# A nanobody against a KaiC-like protein

Our target was a KaiC-like domain-containing protein from a Desulfurococcaceae archaeon, possibly just one domain of it. The site combined a largely hydrophobic helical stretch with strands and loops bearing both nonpolar and charged side chains.

Target sequence: MRVISDLRELMEVVYGRDVVLVVISRTGVPEARVLQKTLRRIEEKSRGLVTTVMFLSEELKNDTVTISLFFKGVEVVRQDGIFGNEKKDYEALKWTISSVLNSRGVETPF

Starting nanobody: QVQLVESGGGLVQAGGSLRLSCAASGSISGVLVMGWYRQAPGKQRELVAAILSGGGTLYADSVKGRFTLSRDNAKNTVYLQMNSLKPEDTAVYYCNVLKGREYWGQGTQVTVSS

Predicted complex (target, then binder):
Amino acid sequence: MRVISDLRELMEVVYGRDVVLVVISRTGVPEARVLQKTLRRIEEKSRGLVTTVMFLSEELKNDTVTISLFFKGVEVVRQDGIFGNEKKDYEALKWTISSVLNSRGVETPF
Amino acid sequence: QVQLVESGGGLVQAGGSLRLSCAASGSISGVLVMGWYRQAPGKQRELVAAILSGGGTLYADSVKGRFTLSRDNAKNTVYLQMNSLKPEDTAVYYCNVLKGREYWGQGTQVTVSS
């Protein structure tokens, strides 16, 4: 899981990997800290299938955390906010990722 | 390929307003990032405002509350409404799109006189 603040780095990851889960947040938002743990677990349990990135910037207009799943450079899921519970958020994201990938013929290891 | 054409620059008195437009040659649906940078003489190009695919908007601290970024996907156009302009806003403004690769417009001059 990478923490970045540069838009060109975000582009390189999103377009350089088949499956990328992106969290976009202002610095210091409590939900982002929960998601750091959740993203690490997703990346580990997916055995590298899912690349996770957290884009943190103080320049963002509001405190809403946004989660996007990109498949081959295309955003296929967008979600605002989280439950705020690591286990619950992990299970919800795992289900969403598996559902989207399975519908595109990609098996998930979790 | 995406081609970007800026318009709306010009001369304006301090306190005035300008609206910049950036028309894209292709669909801007699904772009990762679209927005505006500016470069003043002798300075590095800096981010002014951007809209990310995830829905977040970024504004440089120096323009927050004065500039508003918006987009019209049907017209493949992004806009920068610039209000309460200051002499330090004087720069060439560039439209920028990240979609598979990075694309830049030719730039449009904004000059704010005191």

Every structure and binding effect described here was predicted by computer, not measured. A script chose the changes, and each mutant was compared with the parent sequence, meaning the best design up to then. Numbering runs sequentially along each chain, without an antibody scheme.

## The binder's three CDR loops

We began in CDR3, where Leu98 to Ile had a neutral predicted effect and was not kept. Neither the starting design nor this mutant could be placed reliably on the target, so moving the side chain's branch point settled nothing.

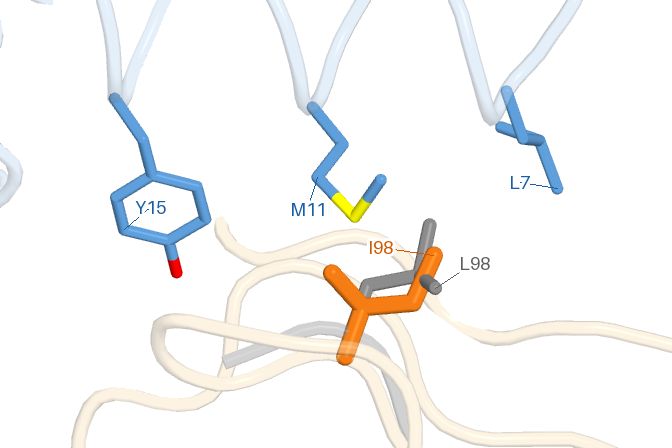
Binder Leu98 to Ile, with the old side chain gray, the new one orange, and target Leu7, Met11 and Tyr15 blue. Throughout, dashed lines are the polar contacts of just the one model drawn; the discussion ignores those that don't recur across predictions.

Pairing Leu32 to Trp in CDR1 with Gly100 to Val in CDR3 gave a predicted loss. Both added hydrophobic bulk, but the binding mode stayed uncertain, leaving no contacts to explain the result.

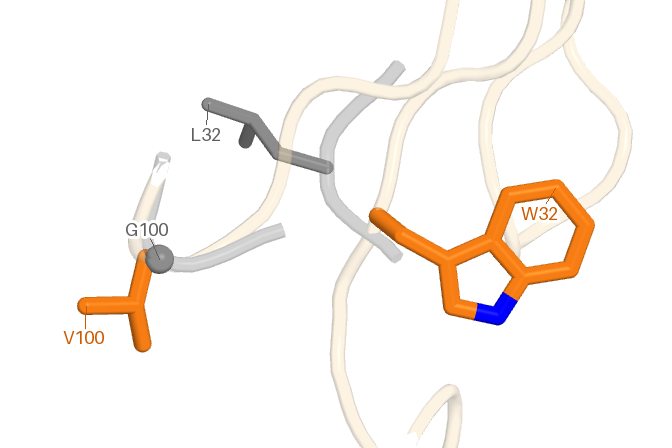
Binder Leu32 to Trp and Gly100 to Val, with the old binder overlaid on the new pose and no target residue near enough to draw.

Ala50 to Glu and Gly54 to Ala in CDR2, with Gly100 to Ala and Glu102 to Asp in CDR3, were expected to reduce affinity. The mutant gained a negative charge and lost two flexible glycines, but without a dependable complex the cause remained open.

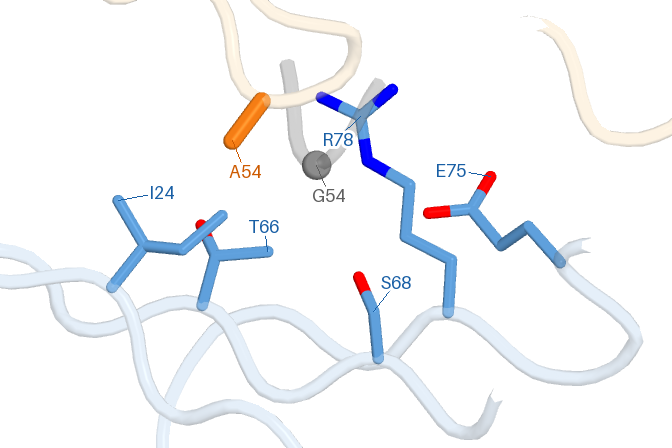
Binder Gly54 to Ala, with target Ile24, Thr66, Ser68, Glu75 and Arg78.

Leu98 to Tyr, on its own, gave a predicted gain, and this mutant became the parent sequence. The nanobody now had a well-defined position, with its Tyr98 lying against Met11 and Tyr15 of the target helix. A broad aromatic ring probably covered that sulfur-containing and aromatic surface better than leucine or isoleucine could.

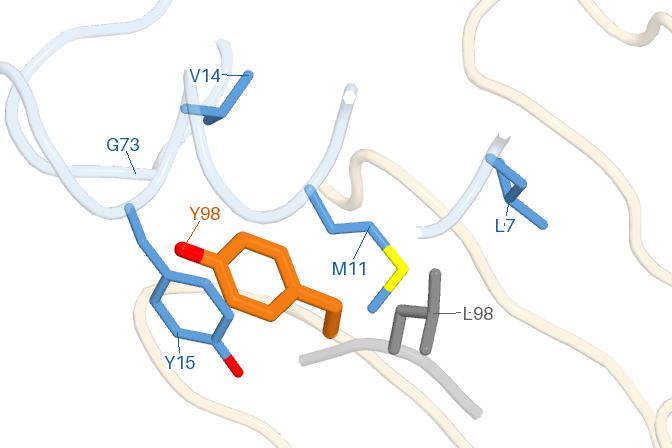
Binder Leu98 to Tyr, with target Leu7, Met11, Val14, Tyr15 and Gly73.

## CDR2 and the target's strands and loops

With Gly54 to Leu and Leu58 to Ser, both in CDR2, the predicted effect was strongly negative. In the parent sequence, Gly54 only grazed target Thr66 and Arg78, while Leu58 rested against target Phe55, Glu59 and Leu60. The mutant had no reliable placement. Serine may have left a hydrophobic patch uncovered, or leucine may have crowded position 54.

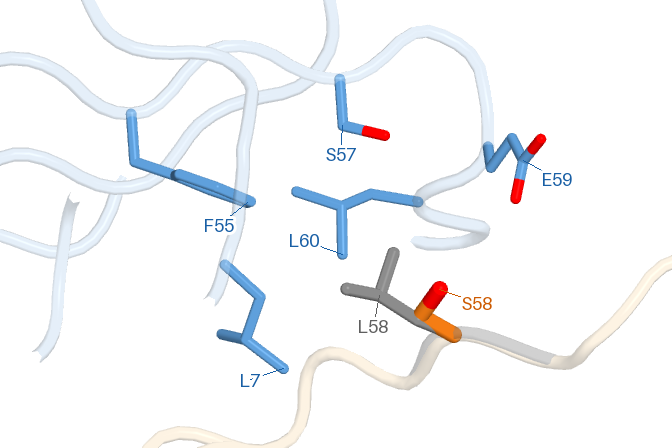
Binder Leu58 to Ser, overlaid on the earlier pose, with target Leu7, Phe55, Glu59 and Leu60.

## Along the target helix

The CDR3 mutant carrying Arg101 to Tyr and Glu102 to Met was expected to be a much weaker binder. Binder Arg101 had merely brushed target Tyr15, but Glu102 had formed a salt bridge with target Arg8, which neutral methionine cannot make. That may be why the complex became uncertain, though the two changes were not separated.

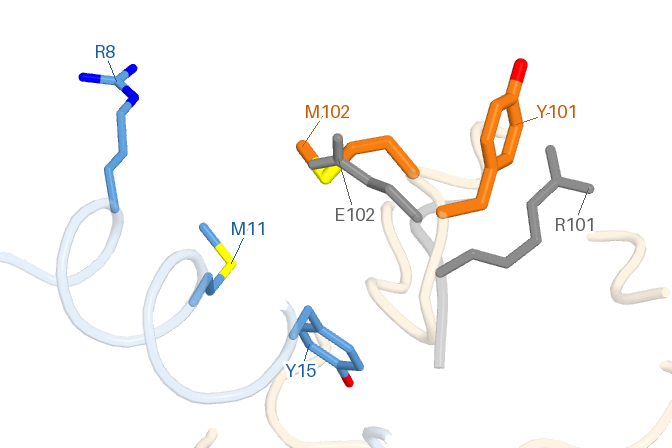
Binder Arg101 to Tyr and Glu102 to Met, with target Arg8, Met11 and Tyr15.

Now consider Leu32 to Tyr in CDR1, which alone caused a large predicted loss. The leucine had nestled among target Leu10, Met11, Val14 and Phe70, and with tyrosine no clear arrangement emerged. This nonpolar cluster probably suited the shape of leucine, leaving little room for a rigid ring.

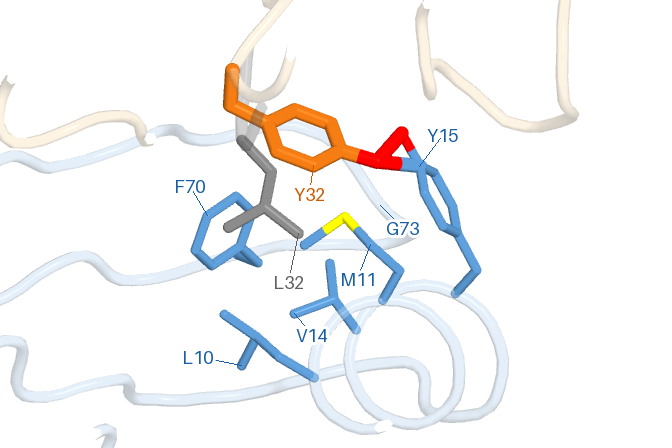
Binder Leu32 to Tyr, with target Leu10, Met11, Val14 and Phe70.

Next door in CDR1, Val33 to Phe was inferior by the score. Valine had sat against target Leu7 and Met11, whereas the mutant could not be positioned with confidence. Both side chains are hydrophobic, so size or shape was the likelier problem.

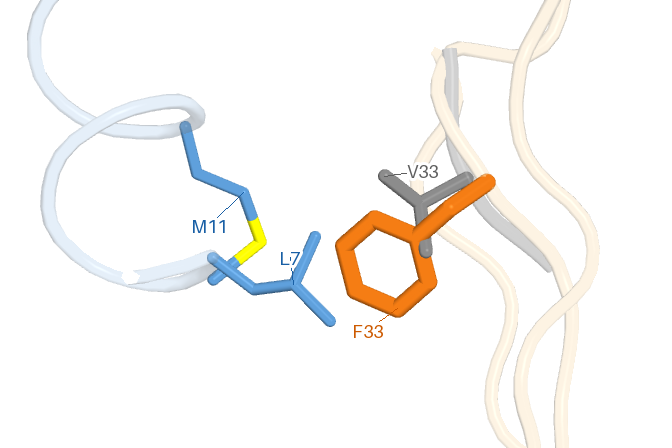
Binder Val33 to Phe, with target Leu7 and Met11.

Leu32 to Phe together with Ala50 to Phe was expected to reduce affinity sharply. Binder Leu32 had occupied the nonpolar cluster, and Ala50 had just reached target Leu7. With two rings there, the binding mode was unresolved. Crowding at position 32 would fit the tyrosine result, although position 50 may have contributed.

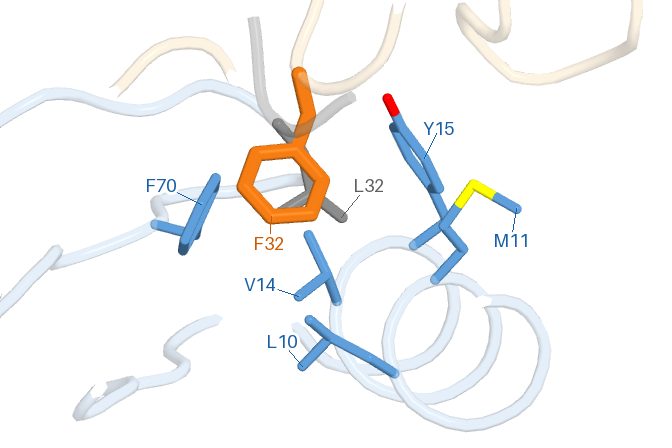
Binder Leu32 to Phe, with target Leu10, Met11, Val14, Tyr15 and Phe70.

## Across the helix and strands

Another mutant combined Gly30 to Ser and Leu32 to Pro in CDR1, Gly55 to Gln in CDR2 and Tyr98 to Ser in CDR3, for a large predicted loss. Binder Gly30 had made a backbone-to-backbone hydrogen bond with target Glu75, and Gly55 had no consistent partner. The mutant lacked a trustworthy placement, plausibly because two side chains that covered the helix, Leu32 and Tyr98, went at once.

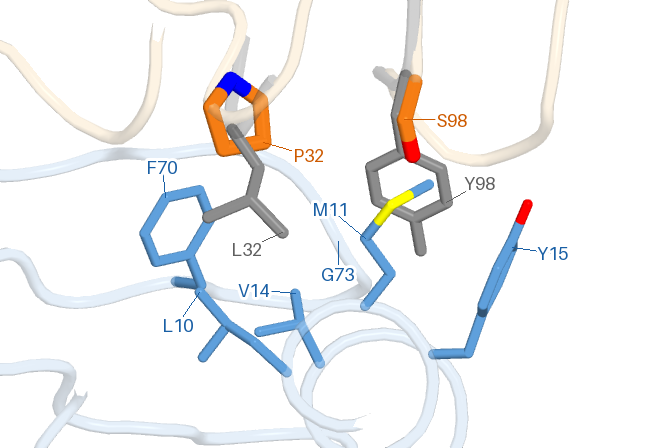
Binder Leu32 to Pro and Tyr98 to Ser, overlaid on the earlier pose, with target Leu10, Met11, Val14, Tyr15 and Phe70.

For Gly30 to Ile, Ala50 to Leu, Leu52 to Asp and Tyr98 to Pro, the predicted effect was strongly negative. Leu52 in CDR2 had pressed against target Ile24 and Phe55, where burying a carboxylate should be costly. Proline also removed the aromatic ring at 98, and isoleucine may have disturbed the backbone bond at 30. No convincing complex remained, and no single change could be blamed.

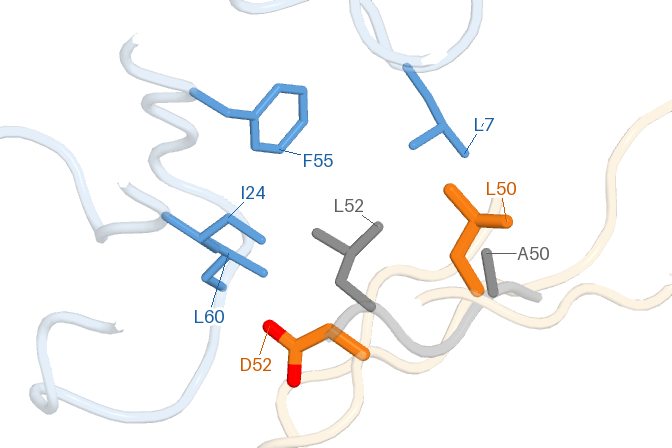
Binder Leu52 to Asp and Ala50 to Leu, overlaid on the earlier pose, with target Leu7, Ile24, Phe55 and Leu60.

Back in CDR1, Leu32 to Ile gave a predicted loss. The defined fit against target Leu10, Met11, Val14 and Phe70 gave way to an uncertain placement. Isoleucine matches leucine in size but branches nearer the backbone, which suggests that this cluster was sensitive to shape as well as bulk.

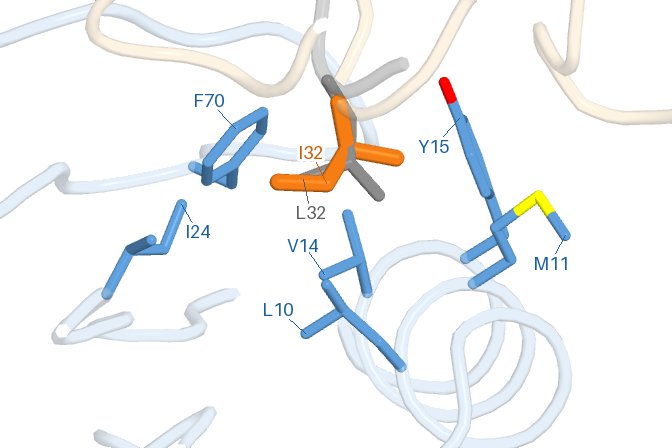
Binder Leu32 to Ile, with target Leu10, Met11, Val14, Tyr15, Ile24 and Phe70.

## CDR3 and its partners

Changing Tyr98 to Asn and Glu102 to Tyr made a mutant that was far inferior by the score. It gave up both the ring against target Met11 and Tyr15 and the charge paired with target Arg8. Either could account for its ill-defined position.

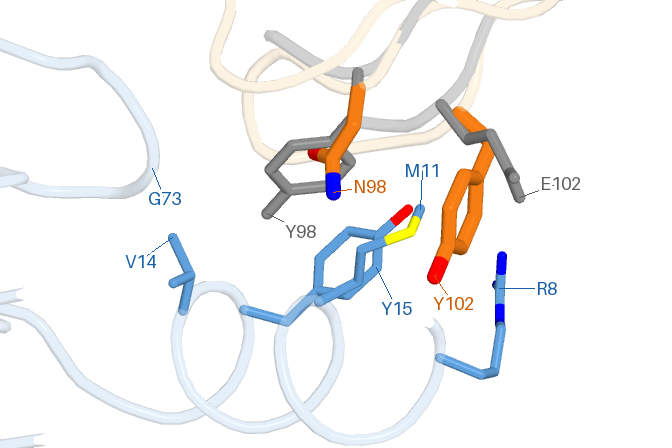
Binder Tyr98 to Asn and Glu102 to Tyr, overlaid on the earlier pose, with target Arg8, Met11, Val14, Tyr15 and Gly73.

Tyr98 to Phe with Lys99 to Arg was expected to enhance affinity greatly, and both changes entered the parent sequence. Phe98 kept the contacts with target Met11 and Tyr15 and added target Val14 and Gly73. Arg99 leaned on target Val74, as lysine had, while binder Arg101 settled onto target Tyr15. Shedding the hydroxyl may have let the ring sit more snugly on this nonpolar surface, but arginine's share was not tested separately.

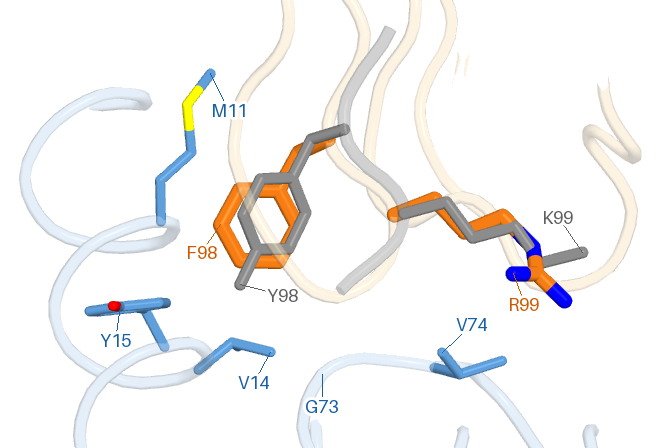
Binder Tyr98 to Phe and Lys99 to Arg, with target Met11, Val14, Tyr15, Gly73 and Val74.

## CDR2 with the other loops

Gly54 to Asn, Gly56 to Leu, Leu58 to Glu and Phe98 to Lys together brought a large predicted loss. The two glycines had only skimmed the target, around its Asn62. Leu58, however, had covered target Leu7, Phe55, Glu59 and Leu60, and Phe98 had lain on the helix. Putting charges on both patches, one of them a glutamate beside target Glu59, may explain why the mutant could not be placed reliably.

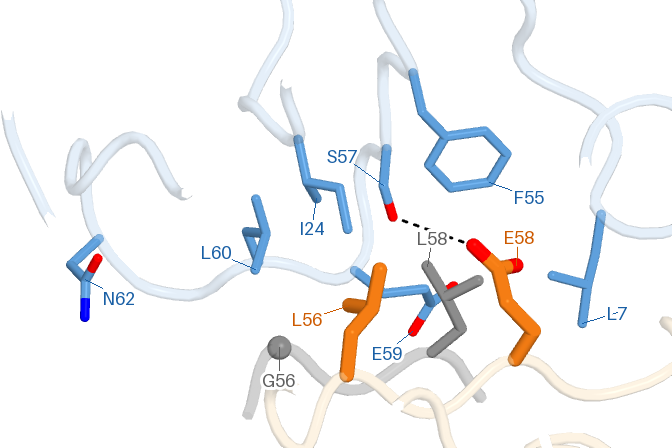
Binder Leu58 to Glu and Gly56 to Leu, with target Leu7, Ile24, Phe55, Glu59, Leu60 and Asn62.

The mutant with Val33 to Leu in CDR1 and Ser53 to Thr, Gly56 to Asn and Thr57 to Tyr in CDR2 was expected to be a stronger binder, and it became the parent sequence. Where glycine had hardly reached the target, Asn56 rested on target Ile24 and hydrogen-bonded to target Asn62 and Thr66. Leu33 stayed against target Met11. Thr53 kept serine's hydrogen bond to target Glu75 but not the one to target Ser68, and Tyr57, like threonine, remained at the fringe. The new amide, able both to donate and to accept hydrogen bonds, was a plausible contributor, though no mutant isolated it.

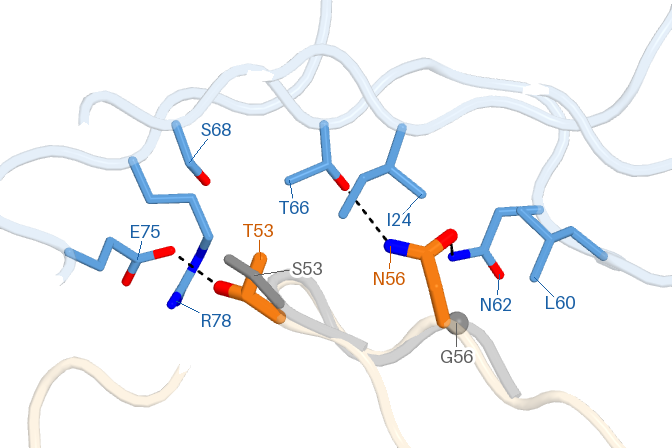
Binder Ser53 to Thr and Gly56 to Asn, with target Ile24, Asn62, Thr66, Ser68 and Glu75.

With Leu33 to Ala, Thr53 to Ser, Tyr57 to Thr and Phe98 to Leu, the predicted effect was strongly negative. Ala33 touched target Leu7 instead of Met11, and Leu98 held only target Met11, releasing Val14, Tyr15 and Gly73. Ser53 still bonded to target Glu75, and new backbone hydrogen bonds joined binder Thr57 to target Lys61 and binder Gly100 to target Tyr15. Meanwhile binder Gly55 lost its bond to target Asn62, binder Arg99 left target Val74, and the salt bridge from framework Lys64 to target Glu59 became a simple contact. Poorer coverage of the helix would fit the earlier results at 98, but the changes came together.

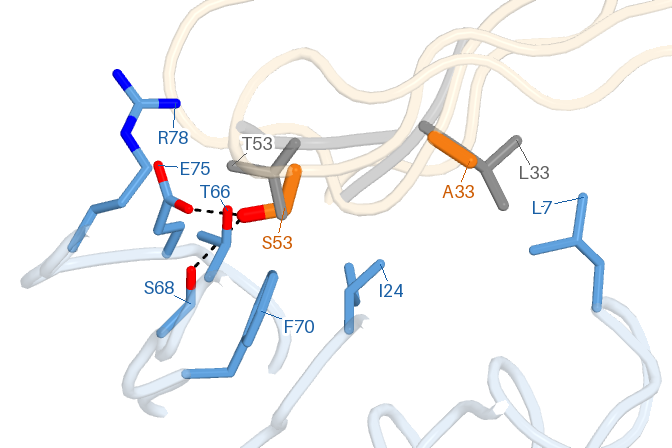
Binder Thr53 to Ser and Leu33 to Ala, with target Leu7, Ile24, Ser68, Phe70 and Glu75.

## The whole interface

The best design carried Val33 to Leu, Ser53 to Thr, Gly56 to Asn, Thr57 to Tyr, Leu98 to Phe and Lys99 to Arg. It was far superior to the start by the score, and its interface was predicted with confidence.

Final nanobody: QVQLVESGGGLVQAGGSLRLSCAASGSISGVLLMGWYRQAPGKQRELVAAILTGGNYLYADSVKGRFTLSRDNAKNTVYLQMNSLKPEDTAVYYCNVFRGREYWGQGTQVTVSS

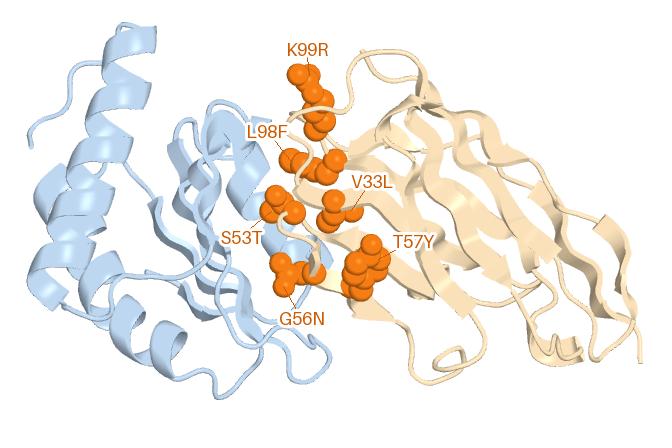
The final complex, with the target pale blue, the binder pale orange, and side chains that differ from the start as orange spheres.

So what did this target want? On its helix, the predictions favored an aromatic ring at binder position 98, phenylalanine in the best design, with leucine at 32 and a medium-sized aliphatic side chain at 33. Binder leucines at 52 and 58 covered the patch around target Phe55.

Around that nonpolar core, the favored design had matched polar partners: glutamate at 102 for target Arg8, asparagine at 56 for target Asn62 and Thr66, and a small hydroxyl side chain at 53 for target Glu75. Binder glycines at 30, 55 and 100 supplied backbone hydrogen bonds.

The predictions argued most directly against reshaping binder Leu32 or putting a ring at 32 or 33. On the less direct evidence of combined changes, they also disfavored small polar or charged side chains at 52, 58 and 98, and giving up the negative charge at 102.